The target is a DUF5753 domain-containing protein from Streptomyces, and the sequence used here may be a single domain of it.

Target sequence: MAAAESRRAEQLQVLKEFVAKAQEAERVAYSRPDPWGDDENGWMTGAGPVMTTLWTASGNVMLLCDEALHEPVRLYGYALNQAVWRDIGDTEVNEHLETHKTAFMTAARKSLASG

The site is mostly helical. One stretch of the target carries T52, W55, G59, M62 and L63, while R74, Y78, N81 and the loop residue D87 form a more polar patch beside it. The binder is a 67-residue minibinder that meets this surface with its second and third helices.

Starting design: MEELKKEFLELLEEAKKRIEEAKTQSEKVELALAYMEEFAKILSKLPSEEAMKLFEKAIKEVKKALQ

Predicted structure:
């Protein structure tokens, strides 16, 4: 009883953390200079910790939350990582992210409704 | 790259061992979350494709250790 409520609360907190970190990573991906200005090294230094926290939050969802969230979080987190480091070729950041973000949001809504 | 991958794999083996040796599920979960943070520090220094491969391996193996 209390254990089930505590587990649900932890899952919700972990999911909220992932959403927040994904939003931060998205802002970083959009803010990457093009062309590089005087602050390329500053941006790169700031992006690293953001990606570290995103990897952490992603893993925590995969370990603790509903199995249905595993693949959407994995793919969205990977797409965010690719976008931040510009491993997306000629694809626009929003285009690269859209499908994965939508799939994640759909899975997250479903998970929240179930529980 | 080779050194970071080796460091990650050694850390993963350490994590699995400690998680398996822990006596309670609560301790196992606490260890898994702590190691996830350490994995992430290495992953953010790796190229995306290699980082993803190691991440998938770590998640799979840590989940197994938590059972």
């Amino acid at each position: 009883m209390a254990a089930a409520e505590s587990r649900r609360a932890e899952q919700l907190q972990v999911l909220k953390e992932f959403v927040a970190k994904a939003q931060e990573a998205e802002r970083v991906a959009y803010s990457r200079p093009d062309p590089w200005g005087d602050d390329e090294n500053g941006w790169m230094t700031g992006a690293g910790p953001v990606m570290t926290t995103l990897w952490t939050a992603s893993g925590n969802v995969m370990l603790l939350c509903d199995e249905a969230l595993h693949e959407p979080v994995r793919l969205y987190g990977y797409a965010l990582n690719q976008a931040v480091w510009r491993d997306i070729g000629d694809t626009e950041v929003n285009e690269h992210l859209e499908t994965h973000k939508t799939a994640f949001m759909t899975a997250a809504r479903k998970s929240l409704a179930s529980g | 790259m080779e050194e970071l991958k080796k460091e990650f794999l050694e850390l993963l083996e350490e994590a699995k061992k400690r998680i398996e040796e822990a006596k309670t599920q609560s301790e196992k979960v606490e260890l898994a979350l702590a190691y996830m943070e350490e994995f992430a520090k290495i992953l953010s220094k790796l190229p995306s494709e290699e980082a993803m491969k190691l991440f998938e391996k770590a998640i799979k193996e840590v989940k197994k250790a938590l059972q």

All structures and binding effects here are computed by a model, not measured. Each mutant is made from the best design so far and compared with it, and a mutation is carried forward only if it improves on that design.

What happens when F55L puts leucine in place of a phenylalanine on the binder's third helix?

Result: The mutant underperforms in silico by a wide margin. Binder F55 lies against target W55, S58, G59 and M62, and with leucine there the model cannot place the binder reliably. Target G59 has no side chain, so it probably leaves a hollow that a broad ring covers better than leucine can.

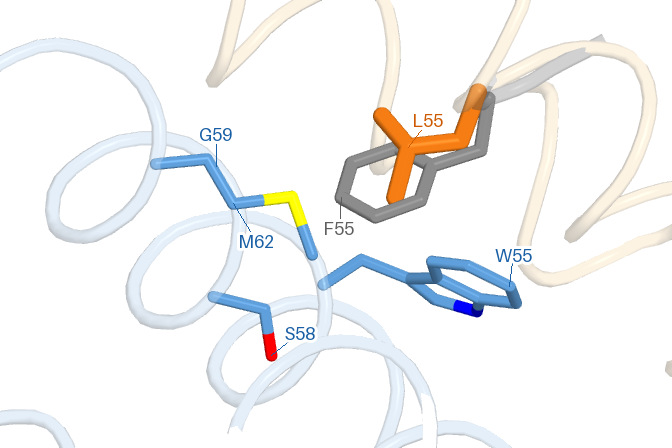
Binder mutation F55L, laid onto the earlier pose, with the old side chain in gray, the new one in orange and target W55, S58, G59 and M62 in blue. Dashes in these pictures mark polar contacts in a single prediction; some don't hold up in repeat predictions, and the text doesn't count them.

How does the design respond to A40G, which removes a methyl group from the second helix?

Result: It outperforms the starting design in silico, and A40G is carried forward. The alanine touched target T52, W55 and T56, whereas the glycine makes a backbone hydrogen bond to T52. Binder K41 also settles against T52, while binder K63 loses its salt bridge to target E67. Glycine usually costs a helix some stability, but here it may allow a closer approach to the target.

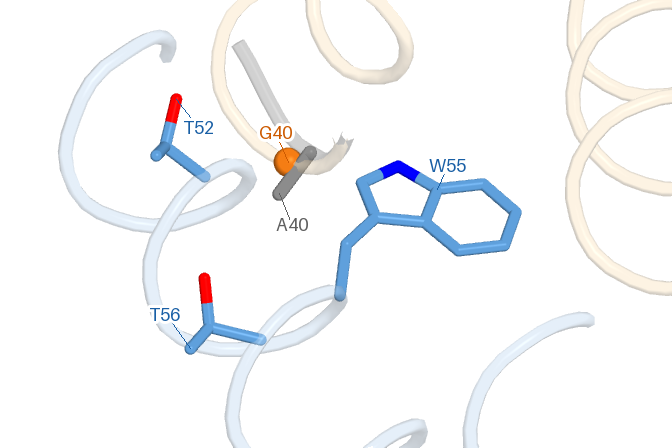
Binder mutation A40G beside target T52, W55 and T56.

What does E49D do by shortening an acidic side chain on the third helix?

Result: Computed performance is about the same, so E49 stays. Both side chains only graze target Y78 and carry the same charge, which presumably leaves little to change.

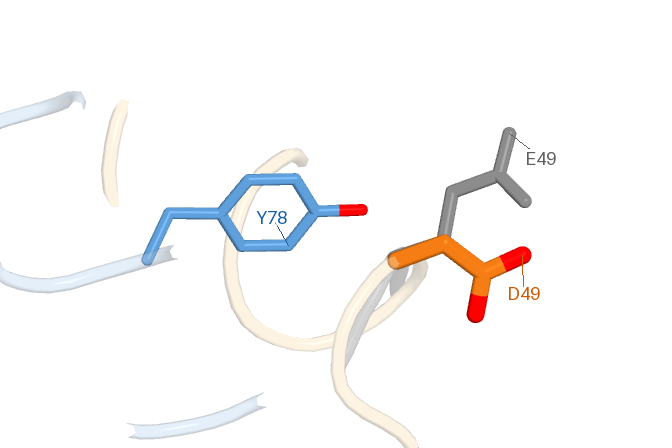
Binder mutation E49D near target Y78.

How does I59Q fare, with a polar amide replacing a hydrophobic side chain on the third helix?

Result: This mutant underperforms in silico. Binder I59 rests on target G59, M62 and L63, but glutamine keeps only M62. Binder A32 and L33 pick up target L63 as binder V62 loses it, binder M36 leaves target T56, and binder K63 gives up its hydrogen bond to the backbone of target M62. An amide appears to be a poor match for this nonpolar patch.

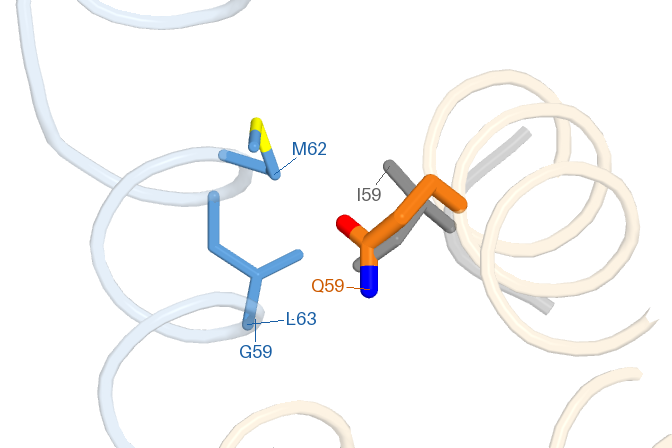
Binder mutation I59Q with target G59, M62 and L63.

What follows from M52W, which puts a large aromatic group on the third helix?

Result: In silico, it underperforms heavily. Tryptophan meets the same target residues as methionine did, W55, R74 and Y78, so the contacts alone do not explain the drop. A rigid indole may fit awkwardly among these large side chains.

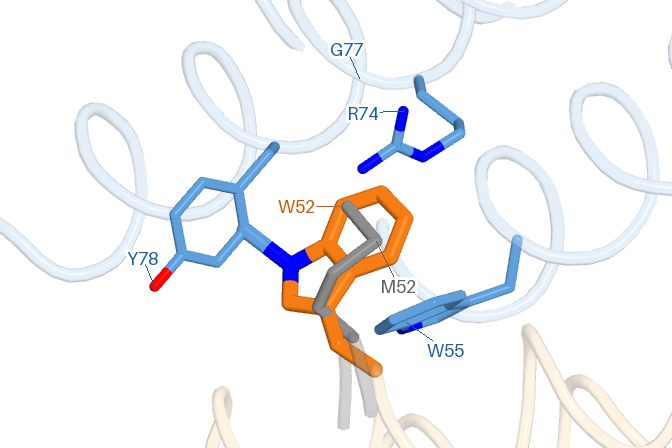
Binder mutation M52W among target W55, R74, G77 and Y78.

What is the effect of A51Y, one position earlier on that helix?

Result: The mutant greatly underperforms in silico. Binder A51 sits against target W55, and the tyrosine version yields no trustworthy model of the complex. The likely cause is a space that holds a methyl group but not a phenol ring.

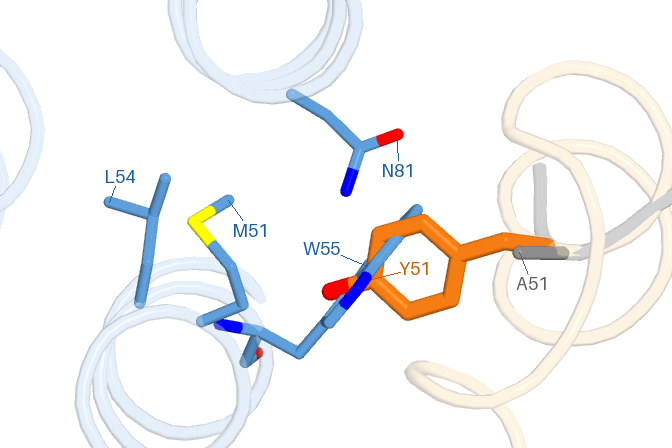
Binder mutation A51Y, laid onto the earlier pose, with target M51, L54, W55 and N81.

What changes when S48T adds a methyl group near the start of the third helix?

Result: The mutant is roughly level in silico, and S48 stays. Threonine preserves serine's hydrogen bond to target N81 and leans on that residue instead of target Y78. Binder F55 and E56 gain contact with Y78 while binder M52 loses target W55 and R74, so gains and losses may cancel.

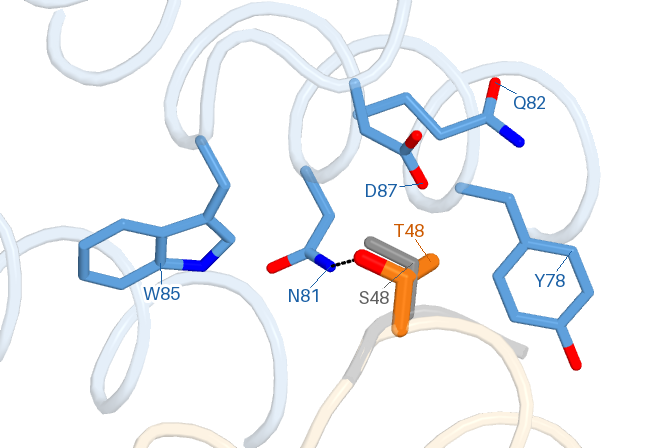
Binder mutation S48T with target Y78, N81, Q82, W85 and D87.

How does S44L perform, exchanging a small polar residue on the second helix for leucine?

Result: It underperforms sharply in silico. Binder S44 nestles against target M51 and T52 and hydrogen-bonds to T52, whereas the mutant has no dependable predicted binding mode. Leucine is bulkier and lacks the hydroxyl, and either difference could be responsible.

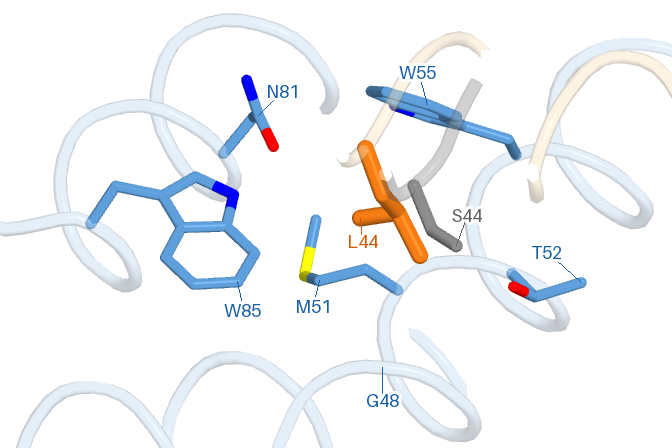
Binder mutation S44L with target G48, M51, T52, W55, N81 and W85.

What comes of S48N, which places an amide near the start of the third helix?

Result: The best design so far holds, as this mutant underperforms it in silico. Asparagine retains serine's contact with target Y78 and hydrogen bond to N81, and adds a hydrogen bond to target D87. Binder K63 also regains its salt bridge to target E67. These apparent gains leave the decline unexplained.

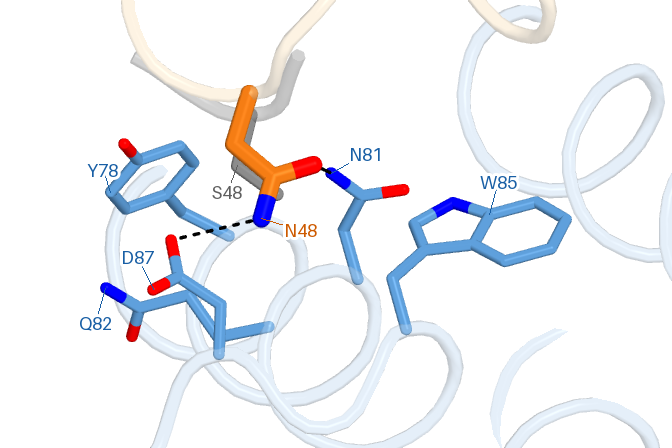
Binder mutation S48N with target Y78, N81, Q82, W85 and D87.

What happens when M52E replaces a methionine on the third helix with a charged residue?

Result: The mutant outperforms in silico, so M52E joins A40G in the best design so far. Methionine lay against target W55, R74 and Y78. Glutamate keeps only Y78 of these, adds a backbone hydrogen bond to it and hydrogen-bonds to target Q82. Binder F55 and E56 now also press against Y78, with E56 forming a hydrogen bond. Together with M52W, this suggests that the position rewards a flexible polar side chain more than hydrophobic bulk.

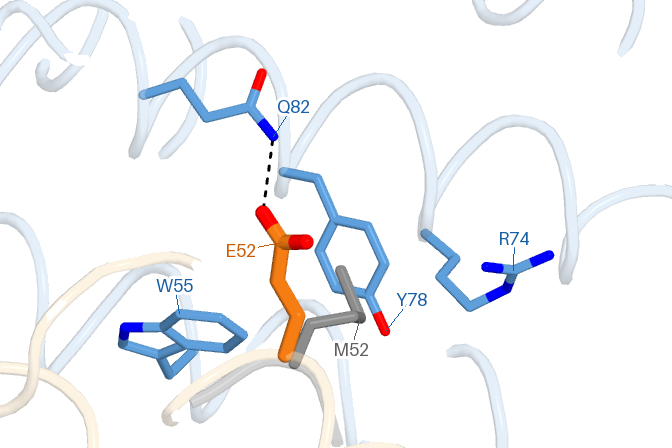
Binder mutation M52E with target W55, R74, Y78 and Q82.

With M52E in place, how does S44L on the second helix fare?

Result: Once more it underperforms by a large margin in silico. This time the complex can be modelled, with leucine touching target G48 and T52. Serine's hydrogen bond to T52 and contact with target M51 are gone, and binder K41 leaves T52. The salt bridge from binder K63 to target E67 returns, but evidently does not compensate.

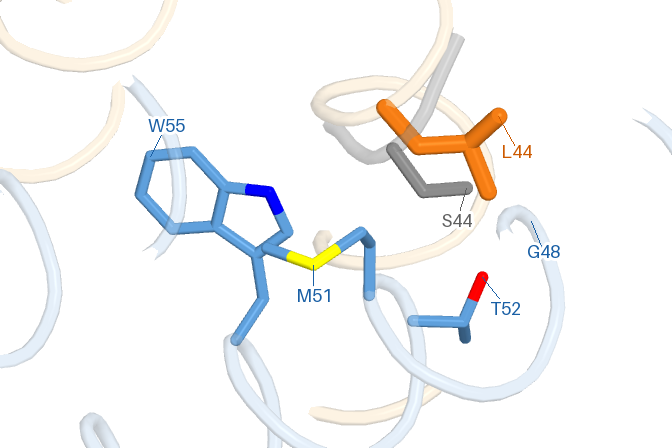
Binder mutation S44L with target G48, M51, T52 and W55.

What is the effect of E56D, a shorter acid in the middle of the third helix?

Result: It makes little difference in silico, and E56 stays. Aspartate loses glutamate's packing against target R74 and Y78 but keeps the salt bridge to R74 and the hydrogen bond to Y78. Those polar links seem to matter more here than side-chain length.

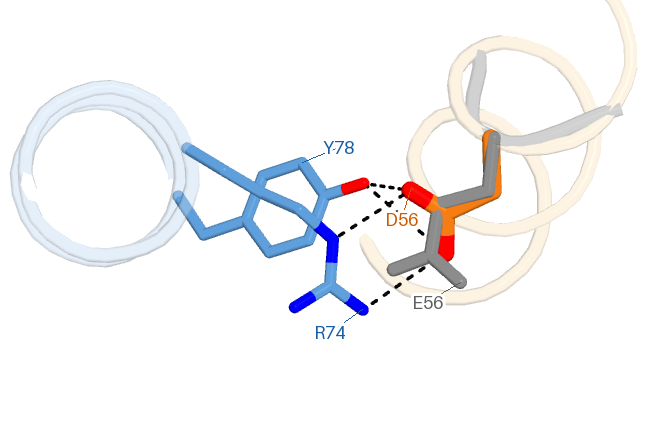
Binder mutation E56D with target R74 and Y78.

How does the design respond to A51W on the third helix?

Result: The mutant underperforms severely in silico. Where alanine fitted against target W55, tryptophan leaves the binder's placement uncertain. This echoes A51Y and again points to a shortage of room.

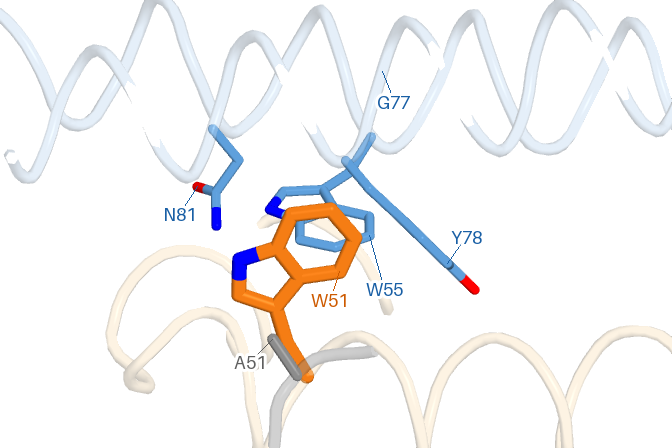
Binder mutation A51W, laid onto the earlier pose, with target W55, G77, Y78 and N81.

What does S48N do now that the third helix also carries M52E?

Result: It runs about even in silico and is not kept. In this design both serine and asparagine hydrogen-bond to target N81 and D87, and packing moves from target D87 to W85. The same mutation underperformed before M52E, so its effect appears to depend on its neighbours.

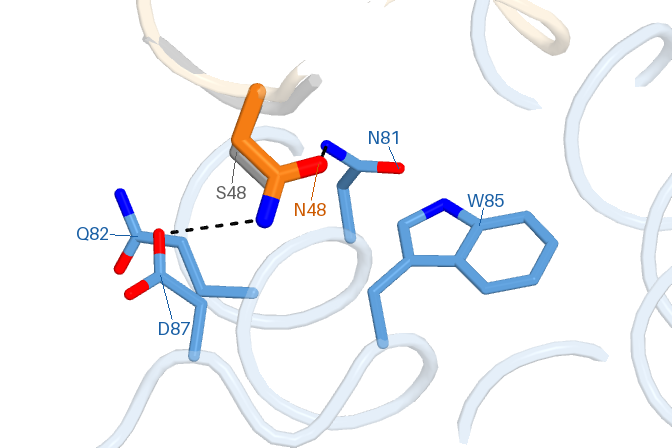
Binder mutation S48N with target N81, Q82, W85 and D87.

What follows when V29E adds a negative charge to the second helix, at the edge of the interface?

Result: Performance in silico is essentially unchanged, so V29 stays. Valine only brushes target L64. Glutamate rests against it and forms a salt bridge with target R7, but also comes close to the negatively charged target E10. Attraction and repulsion may offset each other.

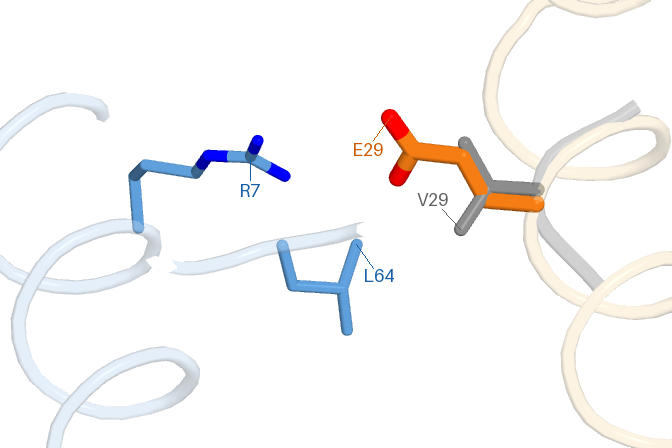
Binder mutation V29E with target R7 and L64.

How does A51I perform, with a branched aliphatic side chain on the third helix?

Result: It underperforms in silico. Isoleucine touches target W55 as alanine did, but binder E52 loses its hydrogen bonds to target Y78 and Q82, and binder F55 loses target S58. Binder K63 regains its salt bridge to target E67. The penalty is milder than with tyrosine or tryptophan, consistent with a smaller wedge between the two surfaces.

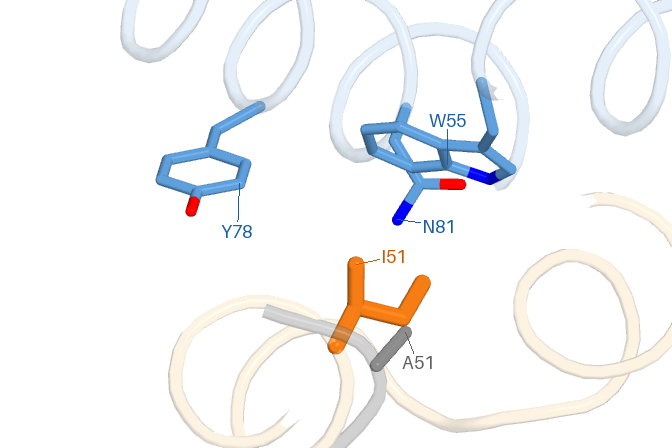
Binder mutation A51I with target W55, Y78 and N81.

The best design overall carries A40G and M52E. It far outperforms the starting design in silico, and its interface is predicted with confidence.

Final design: MEELKKEFLELLEEAKKRIEEAKTQSEKVELALAYMEEFGKILSKLPSEEAEKLFEKAIKEVKKALQ

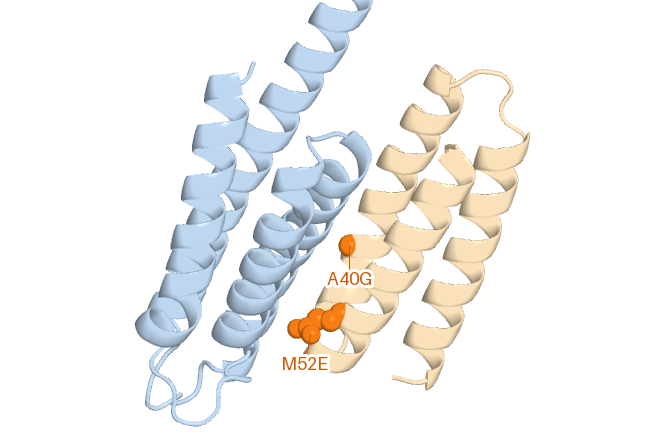
The whole final complex, with the target in pale blue, the binder in pale orange and the side chains that differ from the start as orange spheres.

The predictions favor a binder with a hydrophobic centre. Binder F55 supplies an aromatic ring that reaches target W55, S58, G59, M62 and Y78, and binder I59 covers target G59, M62 and L63. Leucine at 55 and glutamine at 59 both lower predicted performance. Binder L33, M36, L43 and V62 extend this nonpolar face, though they were not varied.

Near target T52 and W55, the predictions favor small binder residues: glycine at 40, a hydrogen-bonding serine at 44 and alanine at 51. Added bulk at 44 or 51 is best avoided, as is tryptophan at 52.

Along the polar patch, they favor hydrogen-bonding side chains: binder E52 for target Y78 and Q82, an acid at binder position 56 for target R74 and Y78, and serine or threonine at binder position 48 for target N81. Extra salt bridges at the rim, to target R7 or E67, come with no net predicted gain in these mutants and do not appear to make up for a poor fit in the centre.